# A nanobody against the helical face of a stress-response barrel protein

Picture a phenylalanine on a helix, its ring surrounded by a leucine, an alanine and a scatter of polar and charged side chains. That ring marks our site on a stress-response A/B barrel domain-containing protein from Eubacteriales. Our binder is a nanobody of 124 residues.

Here is the target, which may be one domain of the full protein: MIRHILFWKYTDAVKAQHQEAEALKFLQNSVATMRGRIDGLLCIEIGLNLAGGDYDLIFYAELRDEQALQCFQQHPLHAAHRERCKDLVTARLCGDVRVGTN

And here is the starting nanobody: QVQLQESGGGLVQAGGSLKLSCTASGLTSGTYYLGWFRQIARKKREFVASIFLITSKTNYLDSVKGRFIISRDDAKNTLYLQMNSLKPEDTAVYYCAAAEGPDDSTRPEDYDYWGQGTQVTVSS

Predicted structure:
């Protein structure tokens, strides 16, 4: 199983408009368009970084294996989600970790 | 209930200007896009312009860029379309639309609520 973890900041546009709460809700709705609709995607969430610090948001997904991760990253639903996010979040930091059996 | 009503249509000579208004009621926090579409005769509704409510980012049909300006009055929940340098091919029924959900802002099928339309006629 692969844990796919991203950290994000809100864009200056979102902050200048004071739309952080609305942007989070929009991002959660966008994540919901993928939940249960991509083979090998076991769970997917986005939420506030409760630890604070330099990043505002954490994206978390679990993929069955590396093949499922590759399919997820290339999936049309994921491409649509990425396009929706491009004006809302920035400063992408990504980590992938293998857990459990191979 | 989301309700949209257009106004400001009419007859104008080529090269002229017209400002359309759309008053919106019942918009929810789940409304992410407001847009303008137009329909000529029996053709499909054509995307004209949209505004993303979270960032105020705008999008335009290429043939209207630089001539049309979409804007919004947040306090009045009113969407505007300023149409300048009008051409006879801009003659159409113009529709205001609202989208709930994160889908693409340029397709009519992604918009959930529609006004009744206002006629714009550009004479040569």
């Amino acid at each position: 199983m692969i844990r796919h973890i991203l950290f994000w900041k809100y864009t200056d546009a979102v902050k200048a408009q004071h739309q952080e709460a609305e942007a989070l809700k929009f991002l959660q709705n966008s994540v919901a368009t993928m939940r249960g609709r991509i083979d090998g995607l076991l769970c997917i969430e986005i939420g506030l970084n409760l630890a604070g610090g330099d990043y505002d948001l954490i994206f978390y997904a679990e993929l069955r294996d590396e093949q499922a991760l590759q399919c997820f990253q290339q999936h049309p639903l994921h491409a649509a989600h990425r396009e929706r996010c491009k004006d809302l979040v920035t400063a992408r930091l990504c980590g992938d970790v293998r857990v459990g059996t191979n | 209930q989301v309700q949209l009503q257009e106004s400001g249509g009419g007859l104008v000579q080529a090269g002229g200007s017209l400002k359309l208004s759309c008053t919106a009621s019942g918009l929810t926090s789940g409304t992410y896009y407001l847009g303008w579409f137009r329909q000529i005769a029996r053709k499909k509704r054509e995307f004209v312009a949209s505004i993303f409510l979270i960032t105020s980012k705008t999008n335009y049909l290429d043939s209207v860029k630089g001539r049309f300006i979409i804007s919004r009055d947040d306090a009045k929940n009113t969407l505007y379309l300023q149409m300048n340098s009008l051409k006879p091919e801009d003659t159409a029924v113009y529709y205001c639309a609202a989208a709930e959900g994160p889908d693409d802002s340029t397709r009519p099928e992604d918009y959930d609520y529609w006004g009744q339309g206002t006629q714009v006629t550009v004479s040569s």

Numbering runs sequentially along each chain, with no antibody scheme. Every structure and effect we discuss is computed, and none has been confirmed by experiment.

The phenylalanine is the target's F26. At the start, all three binder loops reach it: Y32 from CDR1, F52 and I54 from CDR2, and P102 from CDR3. Around the edge, the binder's S29 forms a hydrogen bond with target K25, and its K57 forms a salt bridge with target D87. We mutate only the binder, and compare each variant with the reference, the best design up to that point.

## The loops around F26

We begin with I54S, and predicted binding is reduced. The isoleucine, in CDR2, lies against the target's E22, A23, F26 and L88. With serine, the complex has no reliable pose, so we cannot describe new contacts. A small polar side chain probably leaves much of this greasy patch uncovered.

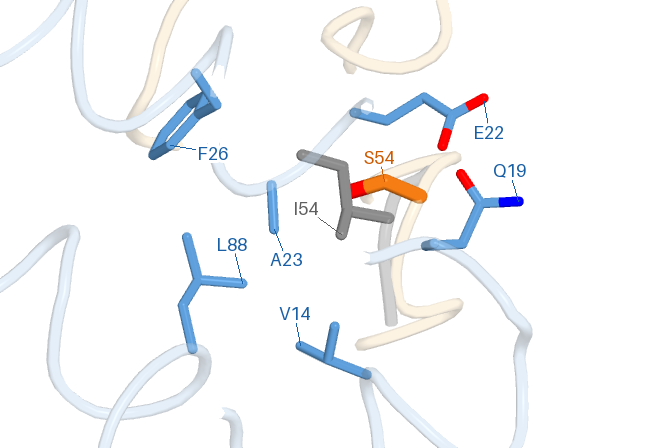
I54S laid onto the reference pose near target E22, A23, F26 and L88, with the old side chain in gray, the new one in orange and target residues in blue. Throughout, dashed lines are the polar contacts of just the one model drawn; the discussion ignores those that don't recur across predictions.

Y32Q/I54T/P102S also reduces predicted binding. In the reference, all three binder residues touch target F26. Y32 adds a hydrogen bond to target N29, while P102 rests against target S30 and R84 and bonds to R84 through the backbone. The variant finds no dependable placement. Making the ring's surroundings more polar is a plausible cause, though we cannot single out one mutation.

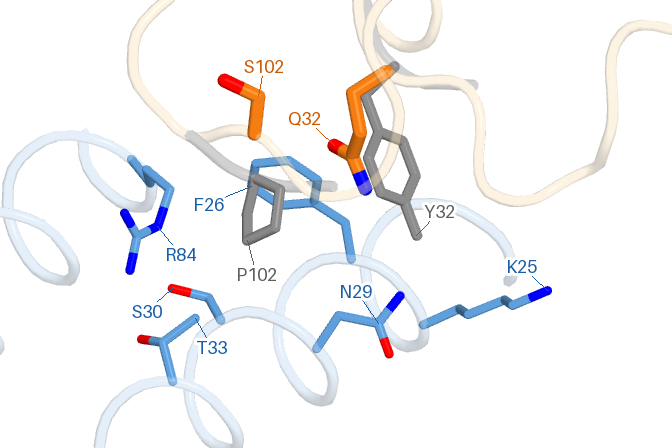
Y32Q and P102S laid onto the reference pose, with target K25, F26, N29, S30 and R84.

With Y33L/F52L/T55S, predicted binding is reduced. The binder's Y33 only grazes target F26, F52 sits against F26 and L88, and T55 meets target A13. Every replacement is smaller, and the model cannot place the result with confidence. Lost packing may be responsible, at any of these positions.

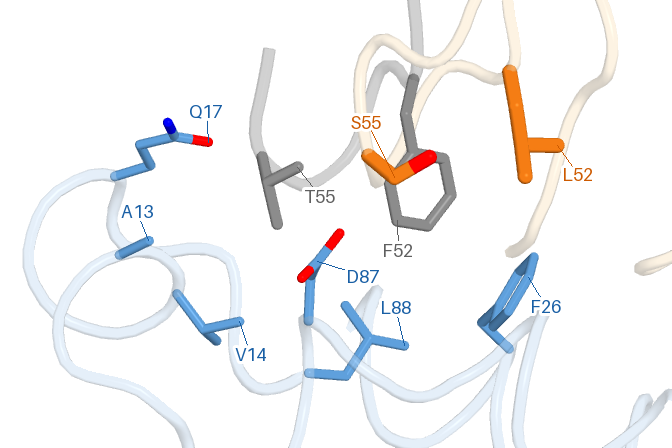
F52L and T55S, with target A13, V14, F26, D87 and L88.

Now I54L, for which predicted binding is reduced. Leucine matches isoleucine in size and is similarly hydrophobic, yet the fit against target E22, A23, F26 and L88 gives way to an uncertain pose. Isoleucine branches closer to the backbone, so this spot appears to care about shape as well as greasiness.

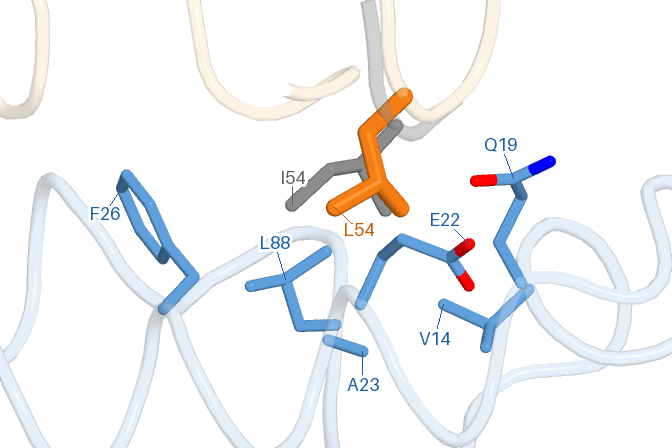
I54L, with target E22, A23, F26 and L88.

F52Y gives reduced predicted binding. The binder's phenylalanine lies against target F26 and L88, and adding a hydroxyl leaves the complex without a trustworthy pose. That hydroxyl would need both room and a hydrogen-bonding partner, and these hydrophobic neighbours may offer neither.

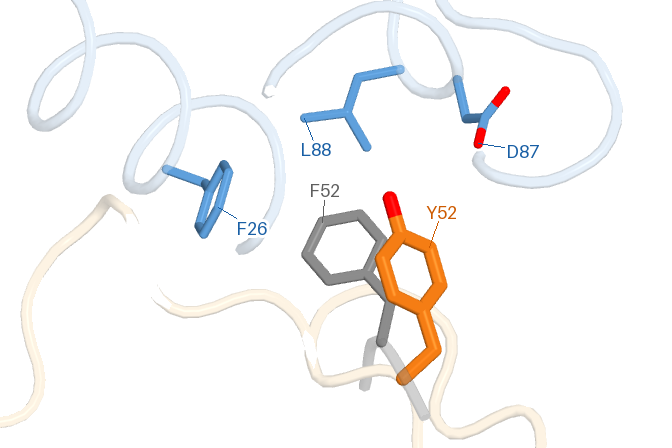
F52Y, with target F26, D87 and L88.

For S29E/G30W/K57Q, predicted binding is reduced. The binder's S29 bonds to target K25, and its G30 just brushes that lysine. K57 pairs with target D87, though it also sits near the like charge of target K86. A glutamate beside K25 might look attractive, but it arrives with a bulky tryptophan and without the charge at 57. The pose is unresolved, and we cannot separate these effects. We still have the starting design as our reference.

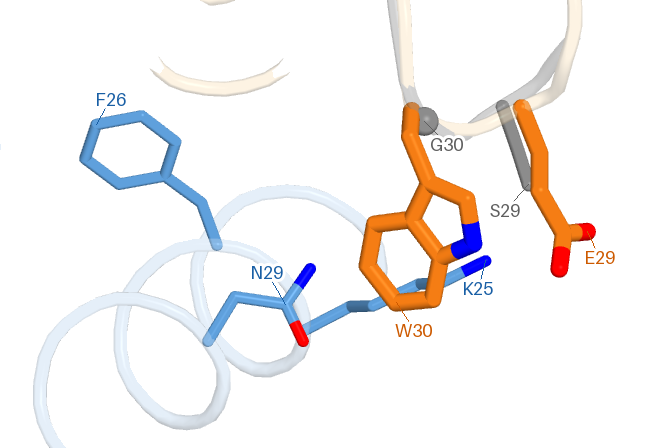
S29E and G30W laid onto the reference pose, with target K25, F26 and N29.

## CDR1 beside K25 and N29

Take Y32F: predicted binding is improved. The tyrosine touches target F26 and forms a hydrogen bond with target N29. Phenylalanine gives up that bond, keeps F26 and also settles against target K25. A lysine has a long hydrocarbon stem beneath its charge, and a plain ring can lie along it. Here that packing seems to be worth more than the hydrogen bond. Y32F becomes the reference.

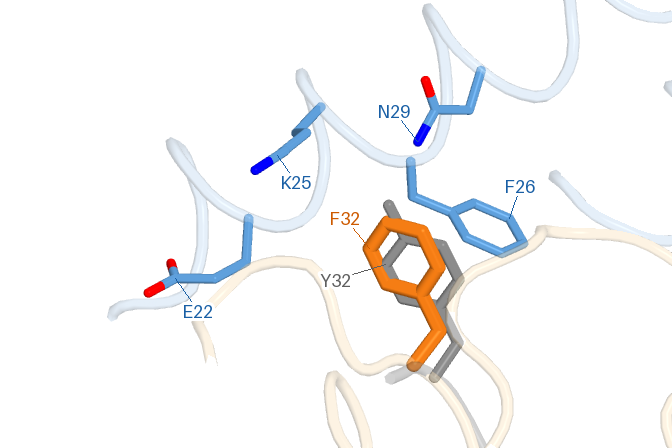
Y32F, with target E22, K25, F26 and N29.

F32L/F52L/D103P leaves predicted binding greatly reduced. It removes the binder's ring at 32, against target K25 and F26, and its ring at 52, also beside F26. It also puts proline into CDR3, where D103 lightly touches target T33 and R84. No convincing pose emerges. Lost aromatic surface, a distorted loop or both could account for it.

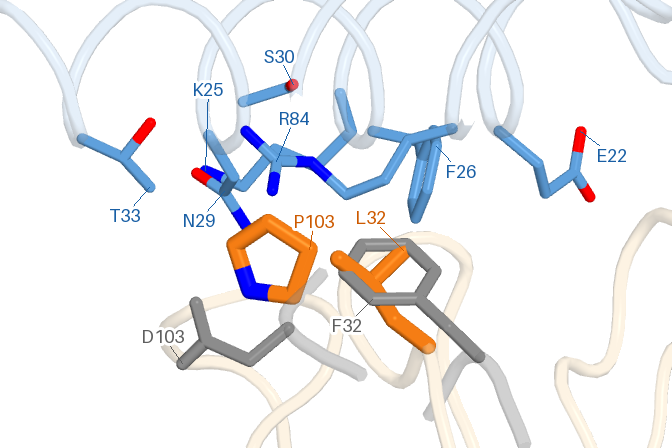
F32L and D103P, with target K25, F26, N29, T33 and R84.

What about F32W? Predicted binding is reduced. Tryptophan keeps phenylalanine's contacts with target K25 and F26 and extends to target N29, so the contacts alone do not explain the loss. The larger ring may simply fit less comfortably. Touching more of the target does not guarantee a better design.

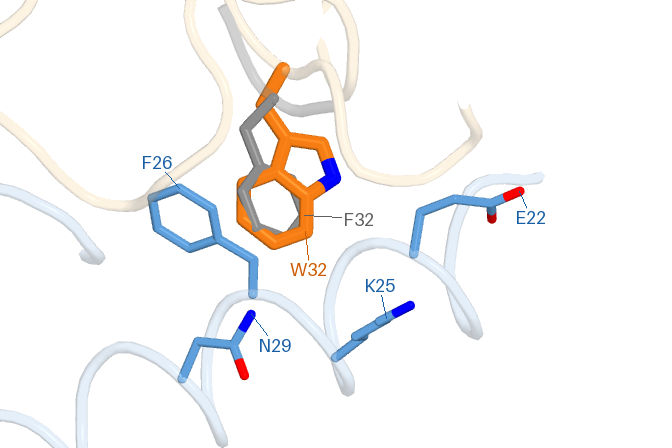
F32W, with target E22, K25, F26 and N29.

With G30N, predicted binding is essentially unchanged. The binder's glycine hardly reaches target K25, whereas asparagine forms a hydrogen bond with it. An exposed bond like this competes with water, which may be why it brings no clear gain. The reference keeps its glycine.

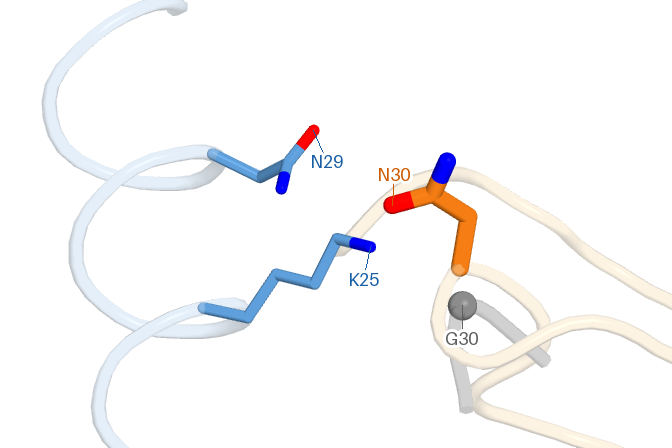
G30N, with target K25 and N29.

Y33P sharply reduces predicted binding. The binder's tyrosine makes only glancing contact with target F26, yet with proline the pose becomes unreliable. So little direct contact hardly explains so large an effect. Proline restricts the backbone and lacks an amide hydrogen, so it may disturb the structure that holds neighbouring F32 in place.

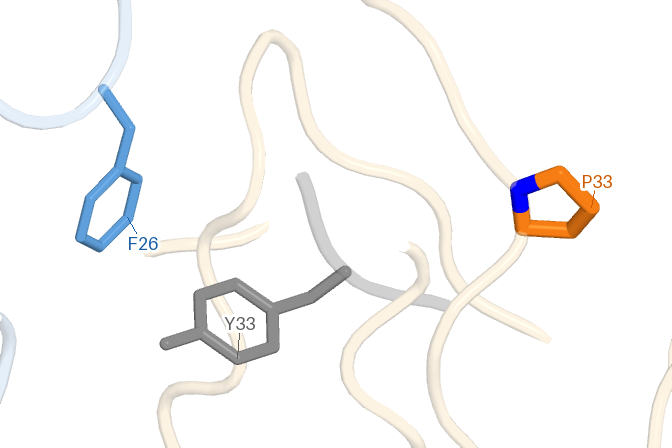
Y33P laid onto the reference pose, with target F26.

## The tip of CDR2

Back in CDR2, I54Y greatly reduces predicted binding. In the current reference, the isoleucine nestles among target Q19, E22, A23, F26 and L88. With tyrosine, the model cannot settle on a placement. A long, rigid ring is probably a poor match for a space that suits a compact, branched side chain.

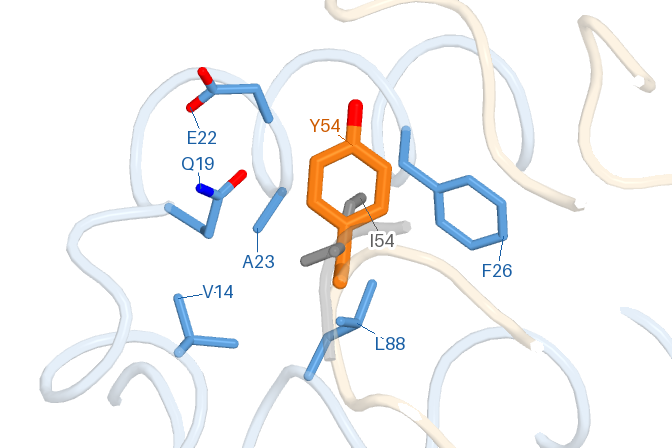
I54Y, with target Q19, E22, A23, F26 and L88.

Predicted binding is also much reduced by I54P. Proline is compact and largely nonpolar, but it folds back onto its own backbone and is unlikely to reach target F26 and its neighbours as isoleucine does. It may bend the loop as well. Again we have no reliable pose to inspect.

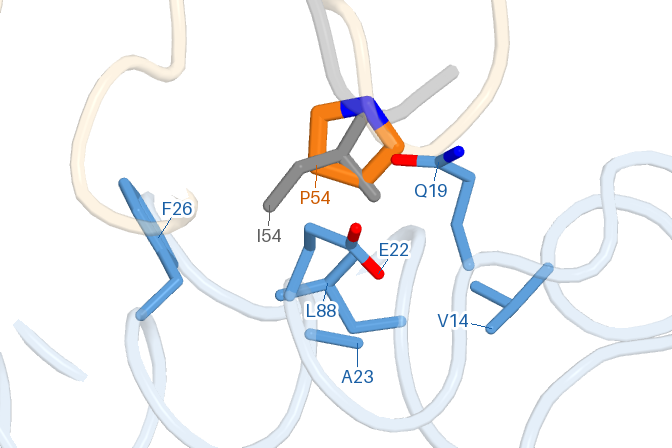
I54P, with target Q19, E22, A23, F26 and L88.

I54S, this time alongside F32, strongly reduces predicted binding. The isoleucine's packing between target Q19, F26 and L88 is again replaced by an uncertain placement, so the new ring in CDR1 does not compensate. Serine, leucine, tyrosine and proline have each done worse here, which suggests a need for isoleucine's particular combination of size, shape and hydrophobicity.

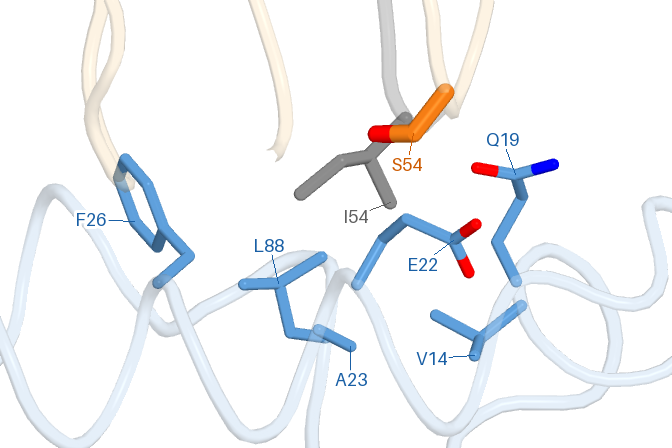
I54S laid onto the reference pose, with target Q19, E22, A23, F26 and L88.

One position along, T55L greatly improves predicted binding. In this reference, the threonine only skims target D87 and L88. Leucine reaches target A13, V14, Q17 and D87, and forms a backbone hydrogen bond with target Q19. The binder's L53 gains a backbone bond to Q19 too. Meanwhile I54 loses contact with target A23, and K57 is no longer close to the like charge of target K86.

The likely explanation is that the longer, nonpolar side chain fills an underused hollow and seats the loop against Q19. We carry T55L forward together with Y32F.

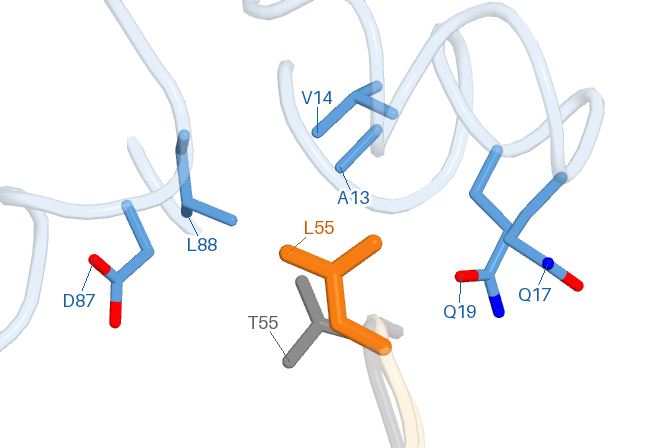
T55L, with target A13, V14, Q17, Q19, D87 and L88.

For S29Q/L53P/L55P, predicted binding is heavily reduced. The binder's S29 bonds to target K25, L53 and L55 both make backbone bonds with target Q19, and L55 fills the space by target A13 and V14. The variant has no credible pose. Two prolines could well reshape the loop and disrupt those bonds, although the change at 29 may contribute.

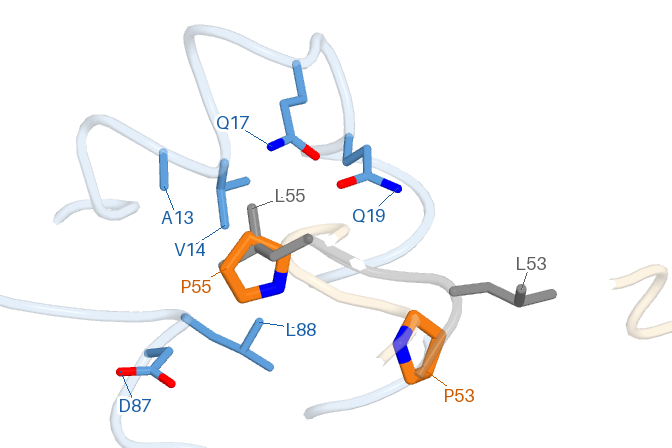
L53P and L55P, with target A13, V14, Q17, Q19, D87 and L88.

## Across the helical face

F32Y restores the original tyrosine, and predicted binding is greatly reduced. Phenylalanine now lies against target K25, F26 and N29. Tyrosine keeps F26 and recovers its hydrogen bond to N29, but loses the packing against K25 and N29. We have now seen this exchange in both directions, with different residues at 55, and both comparisons favor the plain ring.

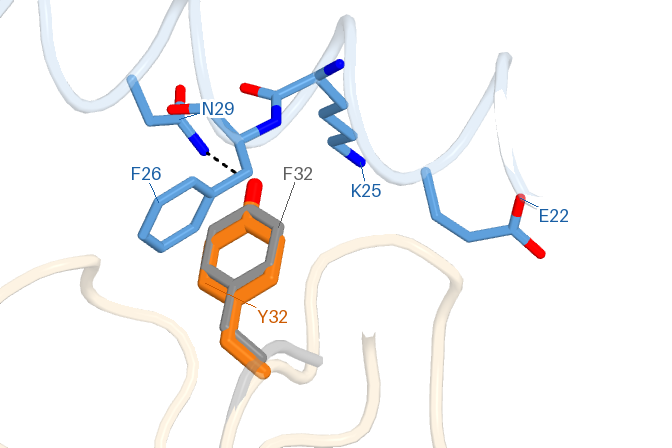
F32Y, with target E22, K25, F26 and N29.

With G30N/S56G/P102V, predicted binding is improved. The binder's position 30 goes from brushing target K25 to forming a hydrogen bond with target N29. Position 56 has no stable target contact before or after. In CDR3, valine keeps the proline's contacts with target F26 and N29 and trades target S30 for R84. Elsewhere, the binder's L55 gains target L88, while its S29 loses the bond to K25 and its K57 loses the salt bridge to D87.

Valine may suit the surface between F26 and the arginine's stem, and glycine may let CDR2 relax. G30N alone made no clear difference in an earlier reference, but we cannot divide up the credit here. All three mutations enter the reference.

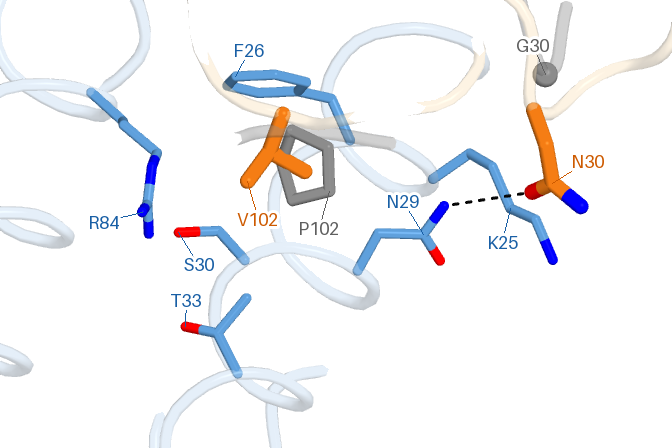
G30N and P102V, with target K25, F26, N29, S30 and R84.

N30G/F32Y/L55I reduces predicted binding. Glycine at 30 gives up the bond to target N29. Tyrosine at 32 bonds to N29 but, as before, loses the packing against it and K25. Isoleucine at 55 keeps target A13, V14 and D87, but loses Q17, L88 and the backbone bond to Q19, and the binder's L53 loses its Q19 bond as well.

New contacts from the binder's F52, I54 and K57, to target L88, A23 and D87 respectively, evidently do not make up the difference. Since F32Y is unfavorable by itself, we cannot say how much the other mutations cost. The reference stands.

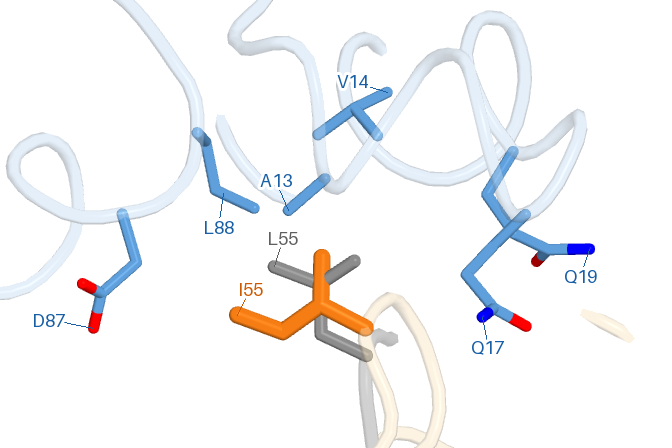
L55I, with target A13, V14, Q17, Q19, D87 and L88.

## What this target wants

The best design overall carries G30N/Y32F/T55L/S56G/P102V. Its predicted binding is greatly improved over the start, and its interface is modelled with confidence.

Here is its sequence: QVQLQESGGGLVQAGGSLKLSCTASGLTSNTFYLGWFRQIARKKREFVASIFLILGKTNYLDSVKGRFIISRDDAKNTLYLQMNSLKPEDTAVYYCAAAEGVDDSTRPEDYDYWGQGTQVTVSS

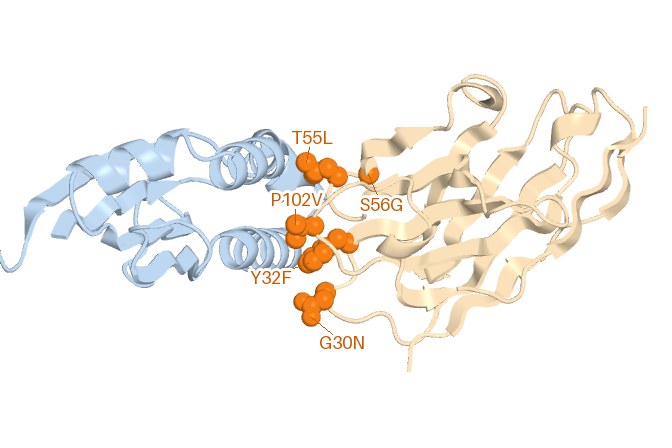
The whole final complex, with the target in pale blue, the binder in pale orange and the side chains that differ from the start as orange spheres.

The predictions favor a closely fitted hydrophobic surround for target F26, supplied by the binder's F32, F52, I54 and V102. Position 32 prefers phenylalanine, which also lies against target K25 and N29. Position 52 does better with phenylalanine than with tyrosine, and position 54 does best with isoleucine among the residues tried.

Beside that core, they favor leucine at 55, reaching target A13, V14, Q17, D87 and L88, with backbone hydrogen bonds from binder positions 53 and 55 to target Q19. At the edge, the binder's N30 bonds to target N29 and its D103 forms a salt bridge with target R84. Their individual worth is uncertain, as is that of G56 and V102.

The things to avoid, by these predictions, are a hydroxyl on the ring at 32 or 52, a larger ring at 32, a change of size or branching at 54, and proline at 33 or 54. Prolines at 53 and 55 are suspect too, though they were only tried in combination. Above all, the predictions favor snug nonpolar packing around F26 and beside V14, even at the price of a side-chain hydrogen bond.